Mutating a minibinder against a CARDB domain-containing protein

The target is a CARDB domain-containing protein from a Planctomycetota bacterium, and the sequence used may be just one domain of it. The binder is a helical protein of 85 residues.

Target sequence: MAGTLPRTATVVLAAVLIASSGCGRRSDIDLTFDHGLRSSPTPPTSLVPLTLSFDIINDSLDDVDNVEWVINRDGVAFKSGIIGHIDDGDFDFGTVSFTETAGSHIYEFVIDPANRIRERSEDNNVSVITVVVPPGGTG

Starting binder: SVDELSRAFKALIREQAPKPARREVGDKFFDFLEERGPGAAARLYDAVRRIFAEHGRRLPPKEEVVAHFAERMGDLDALLRILEQ

Computed backbone of the complex, before any changes:
């Protein structure tokens, strides 16, 4: 087997082998956010539908199925869904749109709220934003 | 609606984008949703085209991309208003 790997790749391979032998963190699944929960338009109004956008990243070596998510609004369950499949190293995303009332509103996006998917570490499965909708002013 | 636009965009990236580019393309779409305004759609198209090219792929011409969205969205005037905000 002639040395077909470049020197840099050889060093990386050795580091991986060392980490594997000493690490108890060979997690199958790690779900996280790239940007977390975001809202638009900015600034918001009560006359234009508010859009919440979210992403979920499968930062692991295994595919994941049936990833549940919820969005809570002002502490109350508001929207939910299931992402059927995310390949290893891939992501998925979505939006929900609705007309919101004037006031300060807290939205909380939670991945796997029932904790059905074993994750390798404590990563943050929750993303929170506050949106302040000004009083409606048209008319 | 924005939700219809988002679903159409997700379908486009799943059908056309190489897997390593999908996350980067999705980021540009989120930036577009937050910044909306004159020229935002053209800037999104150009950014996505550049990302595809970096991965050795060609994004379809604008006309085909617009047709993709028109087929999946029932209100093209609403799409144009969103894109021109």
């Amino acid at each position: 087997m002639a040395g077909t790997l470049p020197r840099t790749a050889t060093v990386v391979l050795a580091a991986v082998l060392i980490a594997s032998s000493g690490c108890g963190r060979r997690s199958d699944i790690d779900l996280t956010f790239d940007h977390g929960l975001r809202s638009s338009p900015t600034p918001p109004t009560s006359l234009v539908p508010l859009t919440l956008s979210f992403d979920i990243i499968n930062d692991s070596l295994d595919d994941v199925d049936n990833v549940e998510w919820v969005i809570n609004r002002d502490g109350v369950a508001f929207k939910s869904g299931i992402i059927g499949h995310i390949d290893d190293g891939d992501f998925d995303f979505g939006t929900v749109s609705f007309t919101e009332t004037a006031g300060s509103h807290i939205y909380e996006f939670v991945i796997d709220p029932a904790n059905r998917i074993r994750e390798r570490s404590e990563d943050n499965n929750v993303s929170v934003i506050t949106v302040v909708v000004p009083p409606g002013g048209t008319g | 609606s924005v939700d219809e636009l988002s679903r159409a965009f997700k379908a486009l990236i799943r059908e056309q984008a190489p897997k390593p580019a999908r996350r980067e393309v999705g980021d540009k779409f989120f930036d577009f949703l937050e910044e909306r305004g004159p020229g935002a759609a053209a800037r999104l198209y150009d950014a996505v085209r550049r990302i595809f090219a970096e991965h050795g792929r060609r994004l379809p011409p604008k006309e085909e991309v617009v047709a993709h969205f028109a087929e999946r969205m029932g209100d093209l005037d609403a799409l144009l208003r969103i894109l021109e905000q």

The site is a face of β-strands with adjoining loops. It includes the target's aromatic Phe91 and Phe93, acidic Asp34, Asp55 and Asp92, basic Arg38, and several serines and threonines. The binder approaches with helices 1 and 2. All structures and effects described here are computed predictions, not measurements. Each step mutates the best design so far, the incumbent, and is compared with it. Mutated residues are always the binder's.

Step 1. Leu12→Phe + Gly26→Trp. Leu12, in helix 1, has no steady target contact, and Gly26, in helix 2, only grazes the target's Phe91. The prediction: a better binder, which becomes the incumbent. Phe12 stays clear of the target, while Trp26 packs against its Phe91, Phe93, Gly94 and Thr95. The binder's Arg14 gains a salt bridge to target Asp90, though its Phe29 and Phe30 lose some packing. Covering the aromatic patch probably helps, but neither mutation is tested alone.

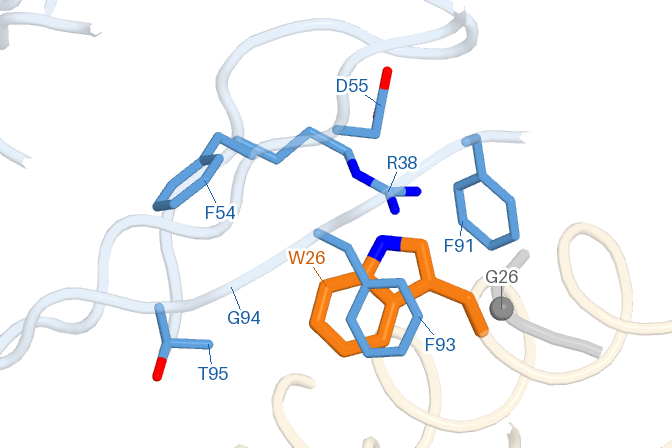
Gly26→Trp with target Phe91, Phe93, Gly94 and Thr95, the old side chain shown in gray, the new in orange and the target's residues in blue. These views use one predicted model apiece and draw its polar contacts as dashes; the text goes by what most predictions agree on, which may be fewer bonds.

Step 2. Val2→Ser + Asp3→Tyr. At the start of helix 1, Val2 brushes the target's Thr51, Thr95 and Ser97, while Asp3 hydrogen-bonds to Thr95 and Ser97. The variant is predicted to bind much less strongly and is discarded. No reliable binding arrangement emerges. A bulky tyrosine may be unable to reproduce aspartate's short-reach hydrogen bonds, though either mutation could be responsible.

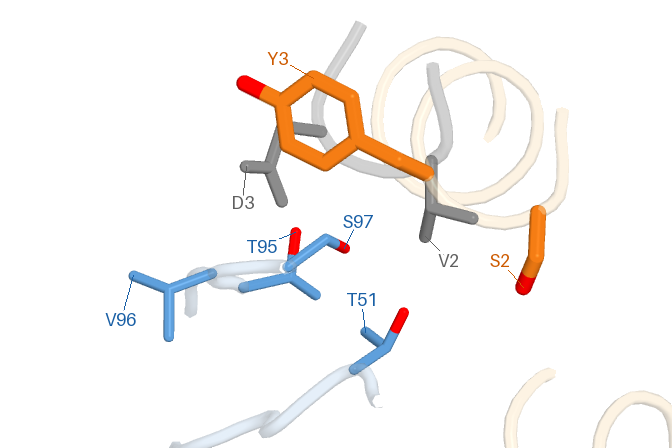
Val2→Ser + Asp3→Tyr beside target Thr51, Thr95, Val96 and Ser97.

Step 3. Val2→Glu. This changes only the valine that brushes the target's Thr51, Thr95 and Ser97. Think of it as a large predicted downgrade to binding, so Val2 stays. Again the complex cannot be modelled with confidence. Such light contacts do not explain the loss, but position 2 may prefer a nonpolar side chain.

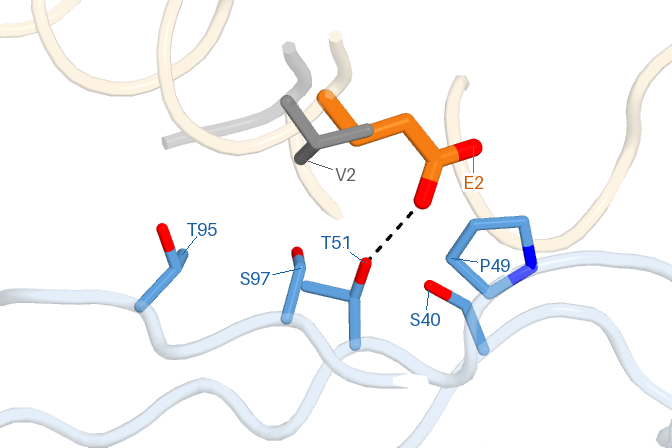
Val2→Glu with target Thr51, Thr95 and Ser97.

Step 4. Arg22→Lys + Glu34→Lys. In helix 2, Arg22 forms a salt bridge with target Asp90 and rests on Phe91, while Glu34 hydrogen-bonds to target Thr42. With this pair, the binder's predicted hold loosens sharply, and the incumbent stands. The binder's placement becomes uncertain. One possible cause is repulsion between Lys34 and the target's Arg38, the partner of Glu34 in the starting design.

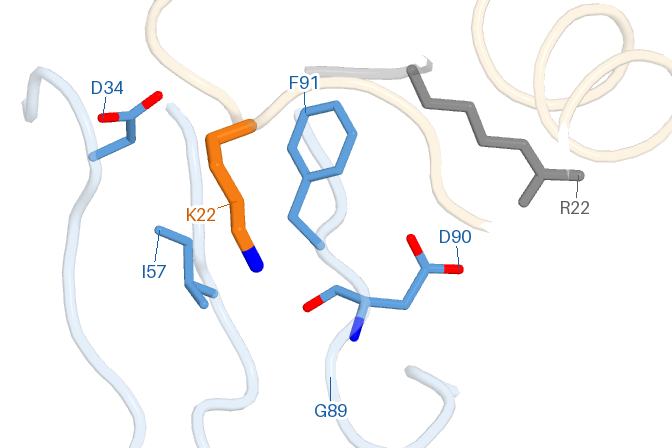
Arg22→Lys, overlaid on the earlier design's pose, with target Asp90 and Phe91.

Step 5. Lys10→Glu + Arg36→Phe. Lys10, in helix 1, pairs with target Asp92, packs on Phe93 and hydrogen-bonds to its backbone. Arg36, in the loop after helix 2, hydrogen-bonds to target Thr51. The prediction: a far worse binder, which is dropped. No dependable complex is found. Glutamate would plausibly repel Asp92, and phenylalanine cannot supply arginine's hydrogen bond.

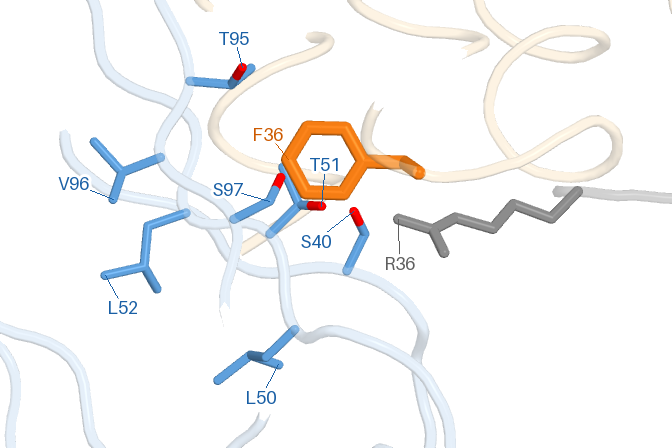
Arg36→Phe, overlaid on the earlier design's pose, with target Ser40 and Thr51.

Step 6. Arg23→Lys + Trp26→Leu. Arg23, in helix 2, pairs with target Asp34 and touches Phe91, while Trp26 covers target Phe91, Phe93, Gly94 and Thr95. The variant is predicted to bind more strongly and becomes the incumbent. Lys23 keeps the salt bridge, and Leu26 keeps both phenylalanine contacts. The binder's Phe29 and Phe30 regain packing on target Phe93, and Phe30 on Phe54, although both salt bridges to Asp90 disappear. Leucine may leave its neighbours room to settle, but the gain belongs to the pair.

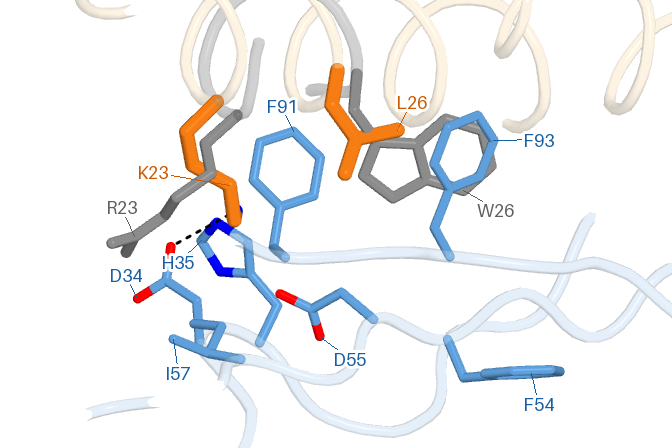
Arg23→Lys + Trp26→Leu among target Asp34, Asp55, Phe91 and Phe93.

Step 7. Lys10→Arg + Leu26→Phe. Lys10 engages the target's Asp92 and Phe93, and Leu26 sits on its Phe91 and Phe93. Think of this pair as a major downgrade to computed binding, and it is not kept. Arg10 retains the salt bridge but lacks the backbone hydrogen bond. Phe26 reaches further, to target His35 and Asp55, while the binder's Phe30 loses Phe93. The two losses may outweigh the added contacts.

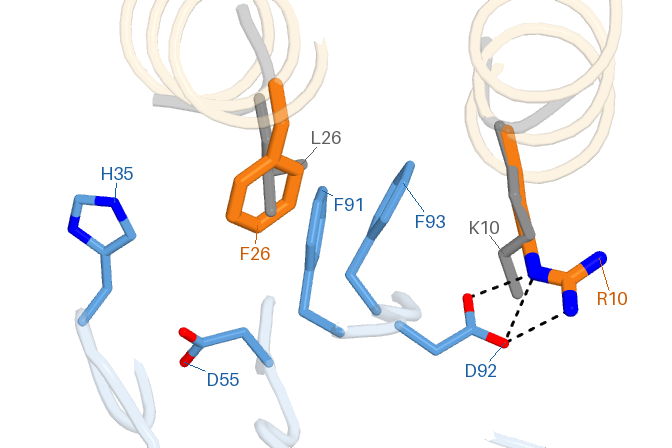
Lys10→Arg + Leu26→Phe with target His35, Asp55, Phe91, Asp92 and Phe93.

Step 8. Leu26→Glu + Leu33→Met. Leu26 lies on the target's two phenylalanines, and Leu33, late in helix 2, makes a backbone hydrogen bond to target Ser40. With these mutations, the modelled hold loosens greatly, and both leucines stay. Met33 keeps that bond and adds packing on target Thr51. Glu26 still touches the rings but brings negative charge near target Asp34 and Asp55, the likelier source of the loss.

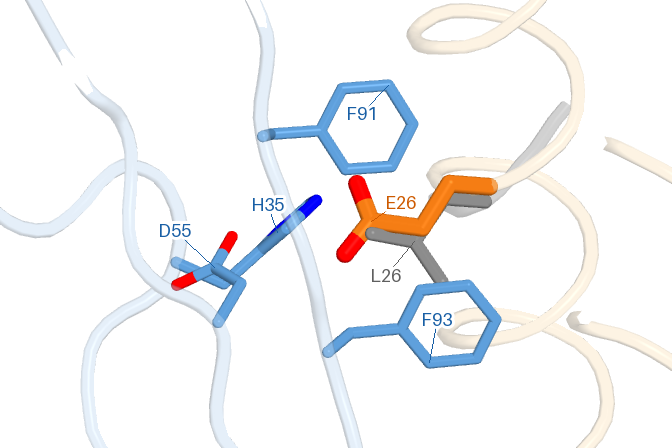
Leu26→Glu with target His35, Asp55, Phe91 and Phe93.

Step 9. Met73→Ile. Met73 lies in a loop and makes no steady contact with the target. The prediction: a better binder, and the new incumbent. Ile73 makes no steady contact either, so the interface does not explain the gain. An effect on the binder's own fold is possible.

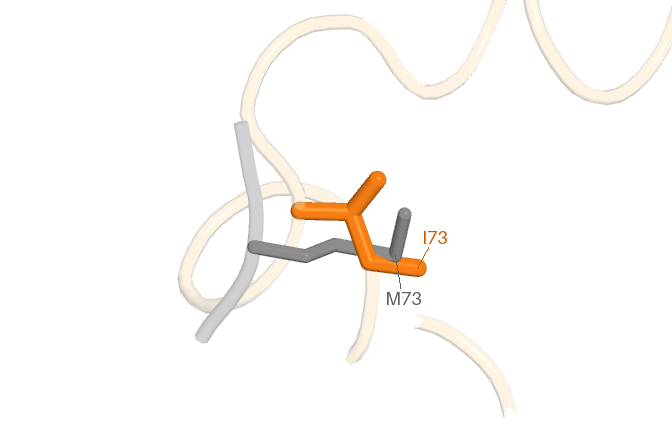
Met73→Ile, with no target residue near enough to be drawn.

Step 10. Phe29→Tyr. Phe29, in helix 2, packs against the target's Phe93. The variant is expected to bind about as strongly, and the incumbent remains. Tyr29 makes the same contact, and the binder's Asp3 gains a hydrogen bond to the backbone of target Val96. The ring seems to do the work, with little effect from the added hydroxyl.

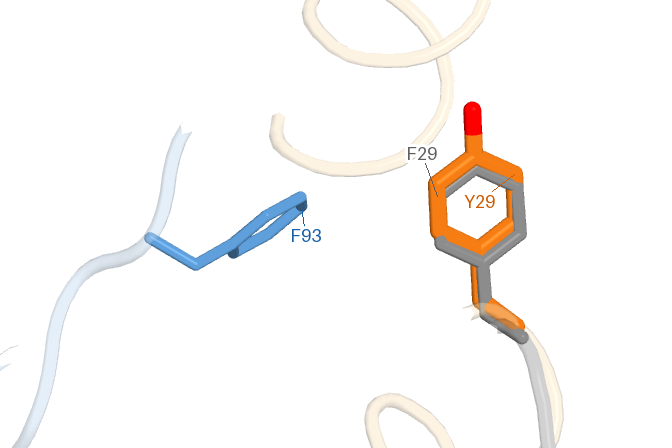
Phe29→Tyr beside target Phe93.

Step 11. Lys10→Phe + Lys23→Arg. Lys10 bonds to the target's Asp92 and Phe93 backbone, and Lys23 now bridges its Asp34 and Asp55. Think of the pair as a steep downgrade in predicted binding, so both lysines remain. Phe10 packs on target Phe91, Asp92 and Phe93 but makes neither polar bond, and Arg23 pairs only with Asp34. The binder's Ile13 and Phe30 also lose packing. An added ring apparently cannot make up for these losses.

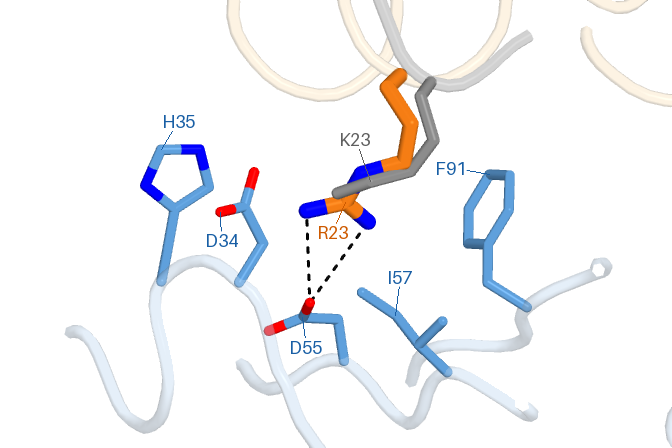
Lys23→Arg with target Asp34, Asp55 and Phe91.

Step 12. Phe30→Leu. Phe30, in helix 2, spans the target's Arg38, Ser53, Phe54 and Phe93. With leucine, the expected hold loosens, and Phe30 is retained. Leu30 reaches only Arg38, and the binder's Lys23 loses its salt bridge to target Asp55. A broad, flat ring probably suits this stretch of sheet better than a smaller, branched chain.

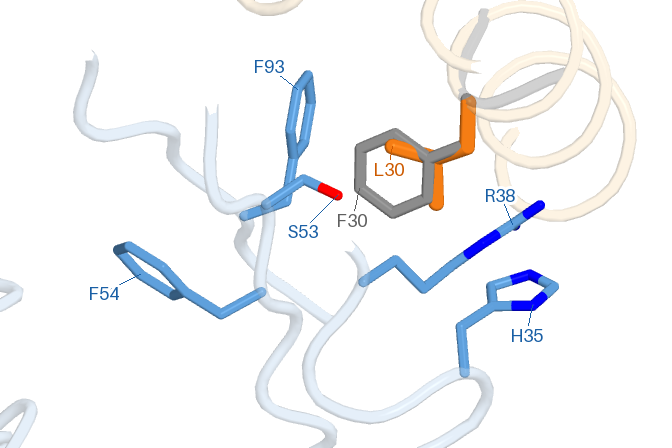
Phe30→Leu with target Arg38, Ser53, Phe54 and Phe93.

Step 13. Ser1→Asp + Asp27→Tyr. The terminal Ser1 has no steady contact. Asp27, in helix 2, hydrogen-bonds to target His35 but lies near the like charge of Asp34. The prediction: a much worse binder, which is set aside. The model yields no trustworthy arrangement. Losing the His35 bond may cost more than relieving the repulsion gains, though Asp1 could also contribute.

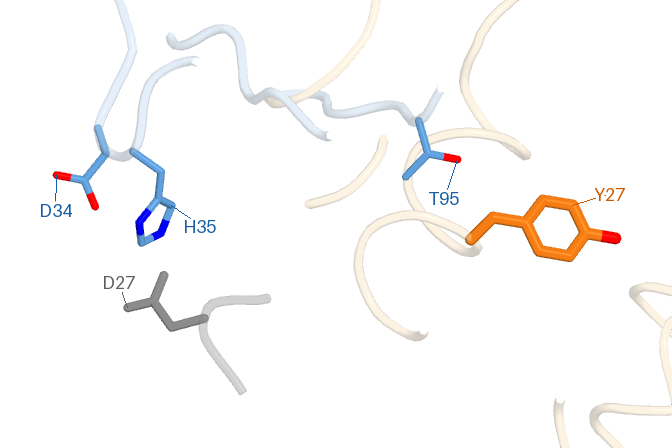
Asp27→Tyr, overlaid on the earlier design's pose, with target Asp34 and His35.

Step 14. Leu26→Met + Arg36→His. Leu26 packs on target Phe91 and Phe93, while Arg36 now hydrogen-bonds to target Ser40 and lies against Pro41. The variant is predicted to bind far less strongly and is rejected. Met26 keeps both rings and also touches target Asp55, which loses its salt bridge to the binder's Lys23. His36 retains only Pro41, perhaps being too short to reach Ser40. Either lost bond could matter.

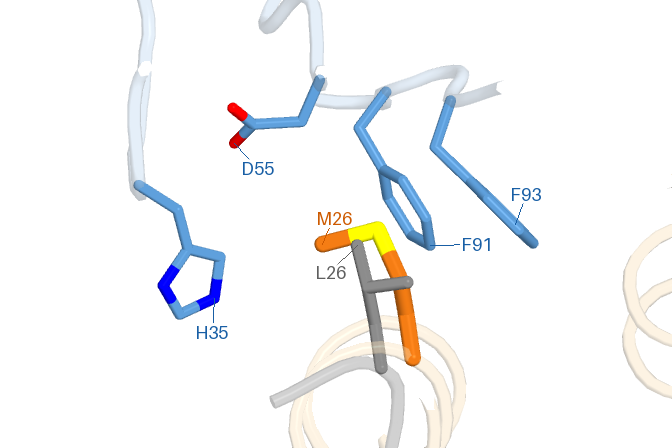
Leu26→Met with target Asp55, Phe91 and Phe93.

Step 15. Phe29→Met + Glu34→His. Phe29 rests on target Phe93, and Glu34 now forms a salt bridge with target Arg38. Think of this as a predicted downgrade to binding, leaving the incumbent in place. Met29 still touches Phe93. His34 hydrogen-bonds to Arg38 and the backbone of target Ser39, while the binder's Asp27 loses packing on target His35. Neutral hydrogen bonds may be a poor substitute for the charge pair, or methionine for the ring.

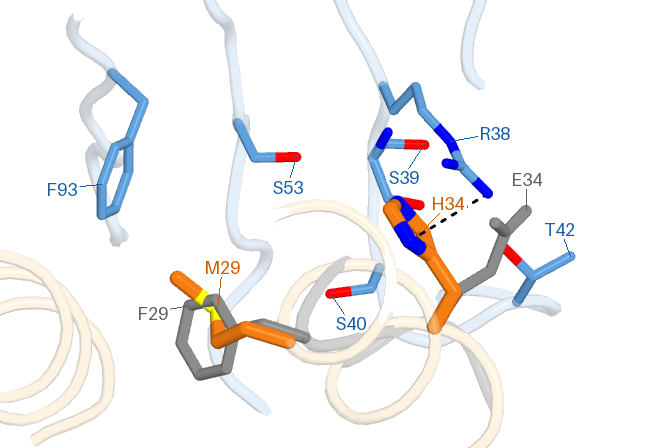
Phe29→Met + Glu34→His with target Arg38, Ser39, Ser40 and Phe93.

Step 16. Ser6→His + Arg36→Phe. Ser6, in helix 1, hydrogen-bonds to target Thr95, and Arg36 to target Ser40. With these mutations, the predicted hold loosens markedly, and neither is kept. The binder has no well-defined placement. Histidine may crowd the close approach to Thr95, but Phe36 also features in the loss at step 5.

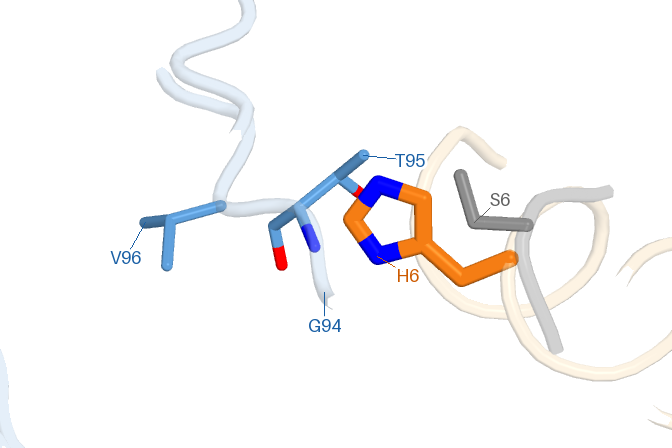
Ser6→His, overlaid on the earlier design's pose, with target Gly94, Thr95 and Val96.

Step 17. Asp27→Ala + Leu33→Lys. Asp27 bonds to target His35, and the backbone of Leu33 to target Ser40. The prediction: a far worse binder, so the incumbent holds. No convincing complex results. As in step 13, the side chain that bonds to His35 is gone, although the new charge at position 33 may equally be at fault.

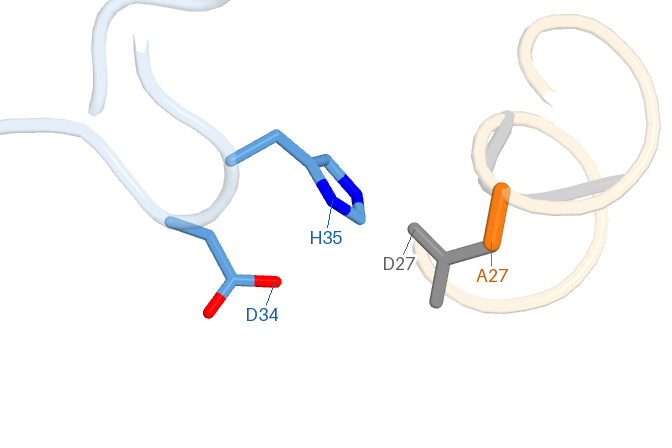
Asp27→Ala, overlaid on the earlier design's pose, with target Asp34 and His35.

Step 18. Asp3→Lys + Ser6→Asn. Both original residues hydrogen-bond to target Thr95, and Asp3 also to Ser97. The variant is expected to bind much less strongly and is discarded. Its position on the target is uncertain. As in steps 2 and 16, larger side chains may disrupt this compact hydrogen-bond network.

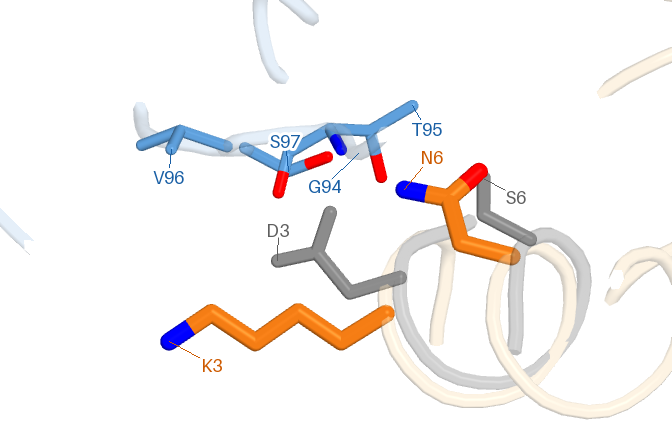
Asp3→Lys + Ser6→Asn, overlaid on the earlier design's pose, with target Thr95, Val96 and Ser97.

The best design is the incumbent from step 9, which differs from the start by Leu12→Phe + Arg23→Lys + Gly26→Leu + Met73→Ile. It is predicted to bind far better than the start, with a confidently modelled interface.

Final binder: SVDELSRAFKAFIREQAPKPARKEVLDKFFDFLEERGPGAAARLYDAVRRIFAEHGRRLPPKEEVVAHFAERIGDLDALLRILEQ

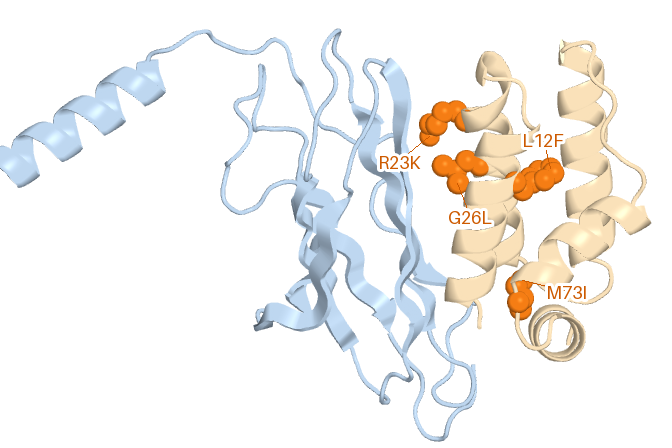
The final complex, with the target in pale blue, the binder in pale orange and side chains that differ from the start as orange spheres.

The predictions favor a nonpolar core over the target's Phe91 and Phe93, made by the binder's Ile13, Leu26, Phe or Tyr at 29, and an aromatic Phe30. Around it they favor matched charges: binder Lys10 against target Asp92, Lys23 against Asp34 and Asp55, and Asp31 and Glu34 against Arg38. At the edges, they favor keeping the binder's Val2, the short polar Asp3 and Ser6 along target Thr95 and Ser97, Asp27 at His35, and Arg36 at Ser40. Away from the interface, Ile73 is preferred to methionine.

The changes to avoid are glutamate at binder position 2, leucine at 30, acidic side chains at 10 or 26, loss of the negative charge at 34, and extra bulk at 3 or 6. Only the first two are tested alone, so the others remain inferences from paired mutations.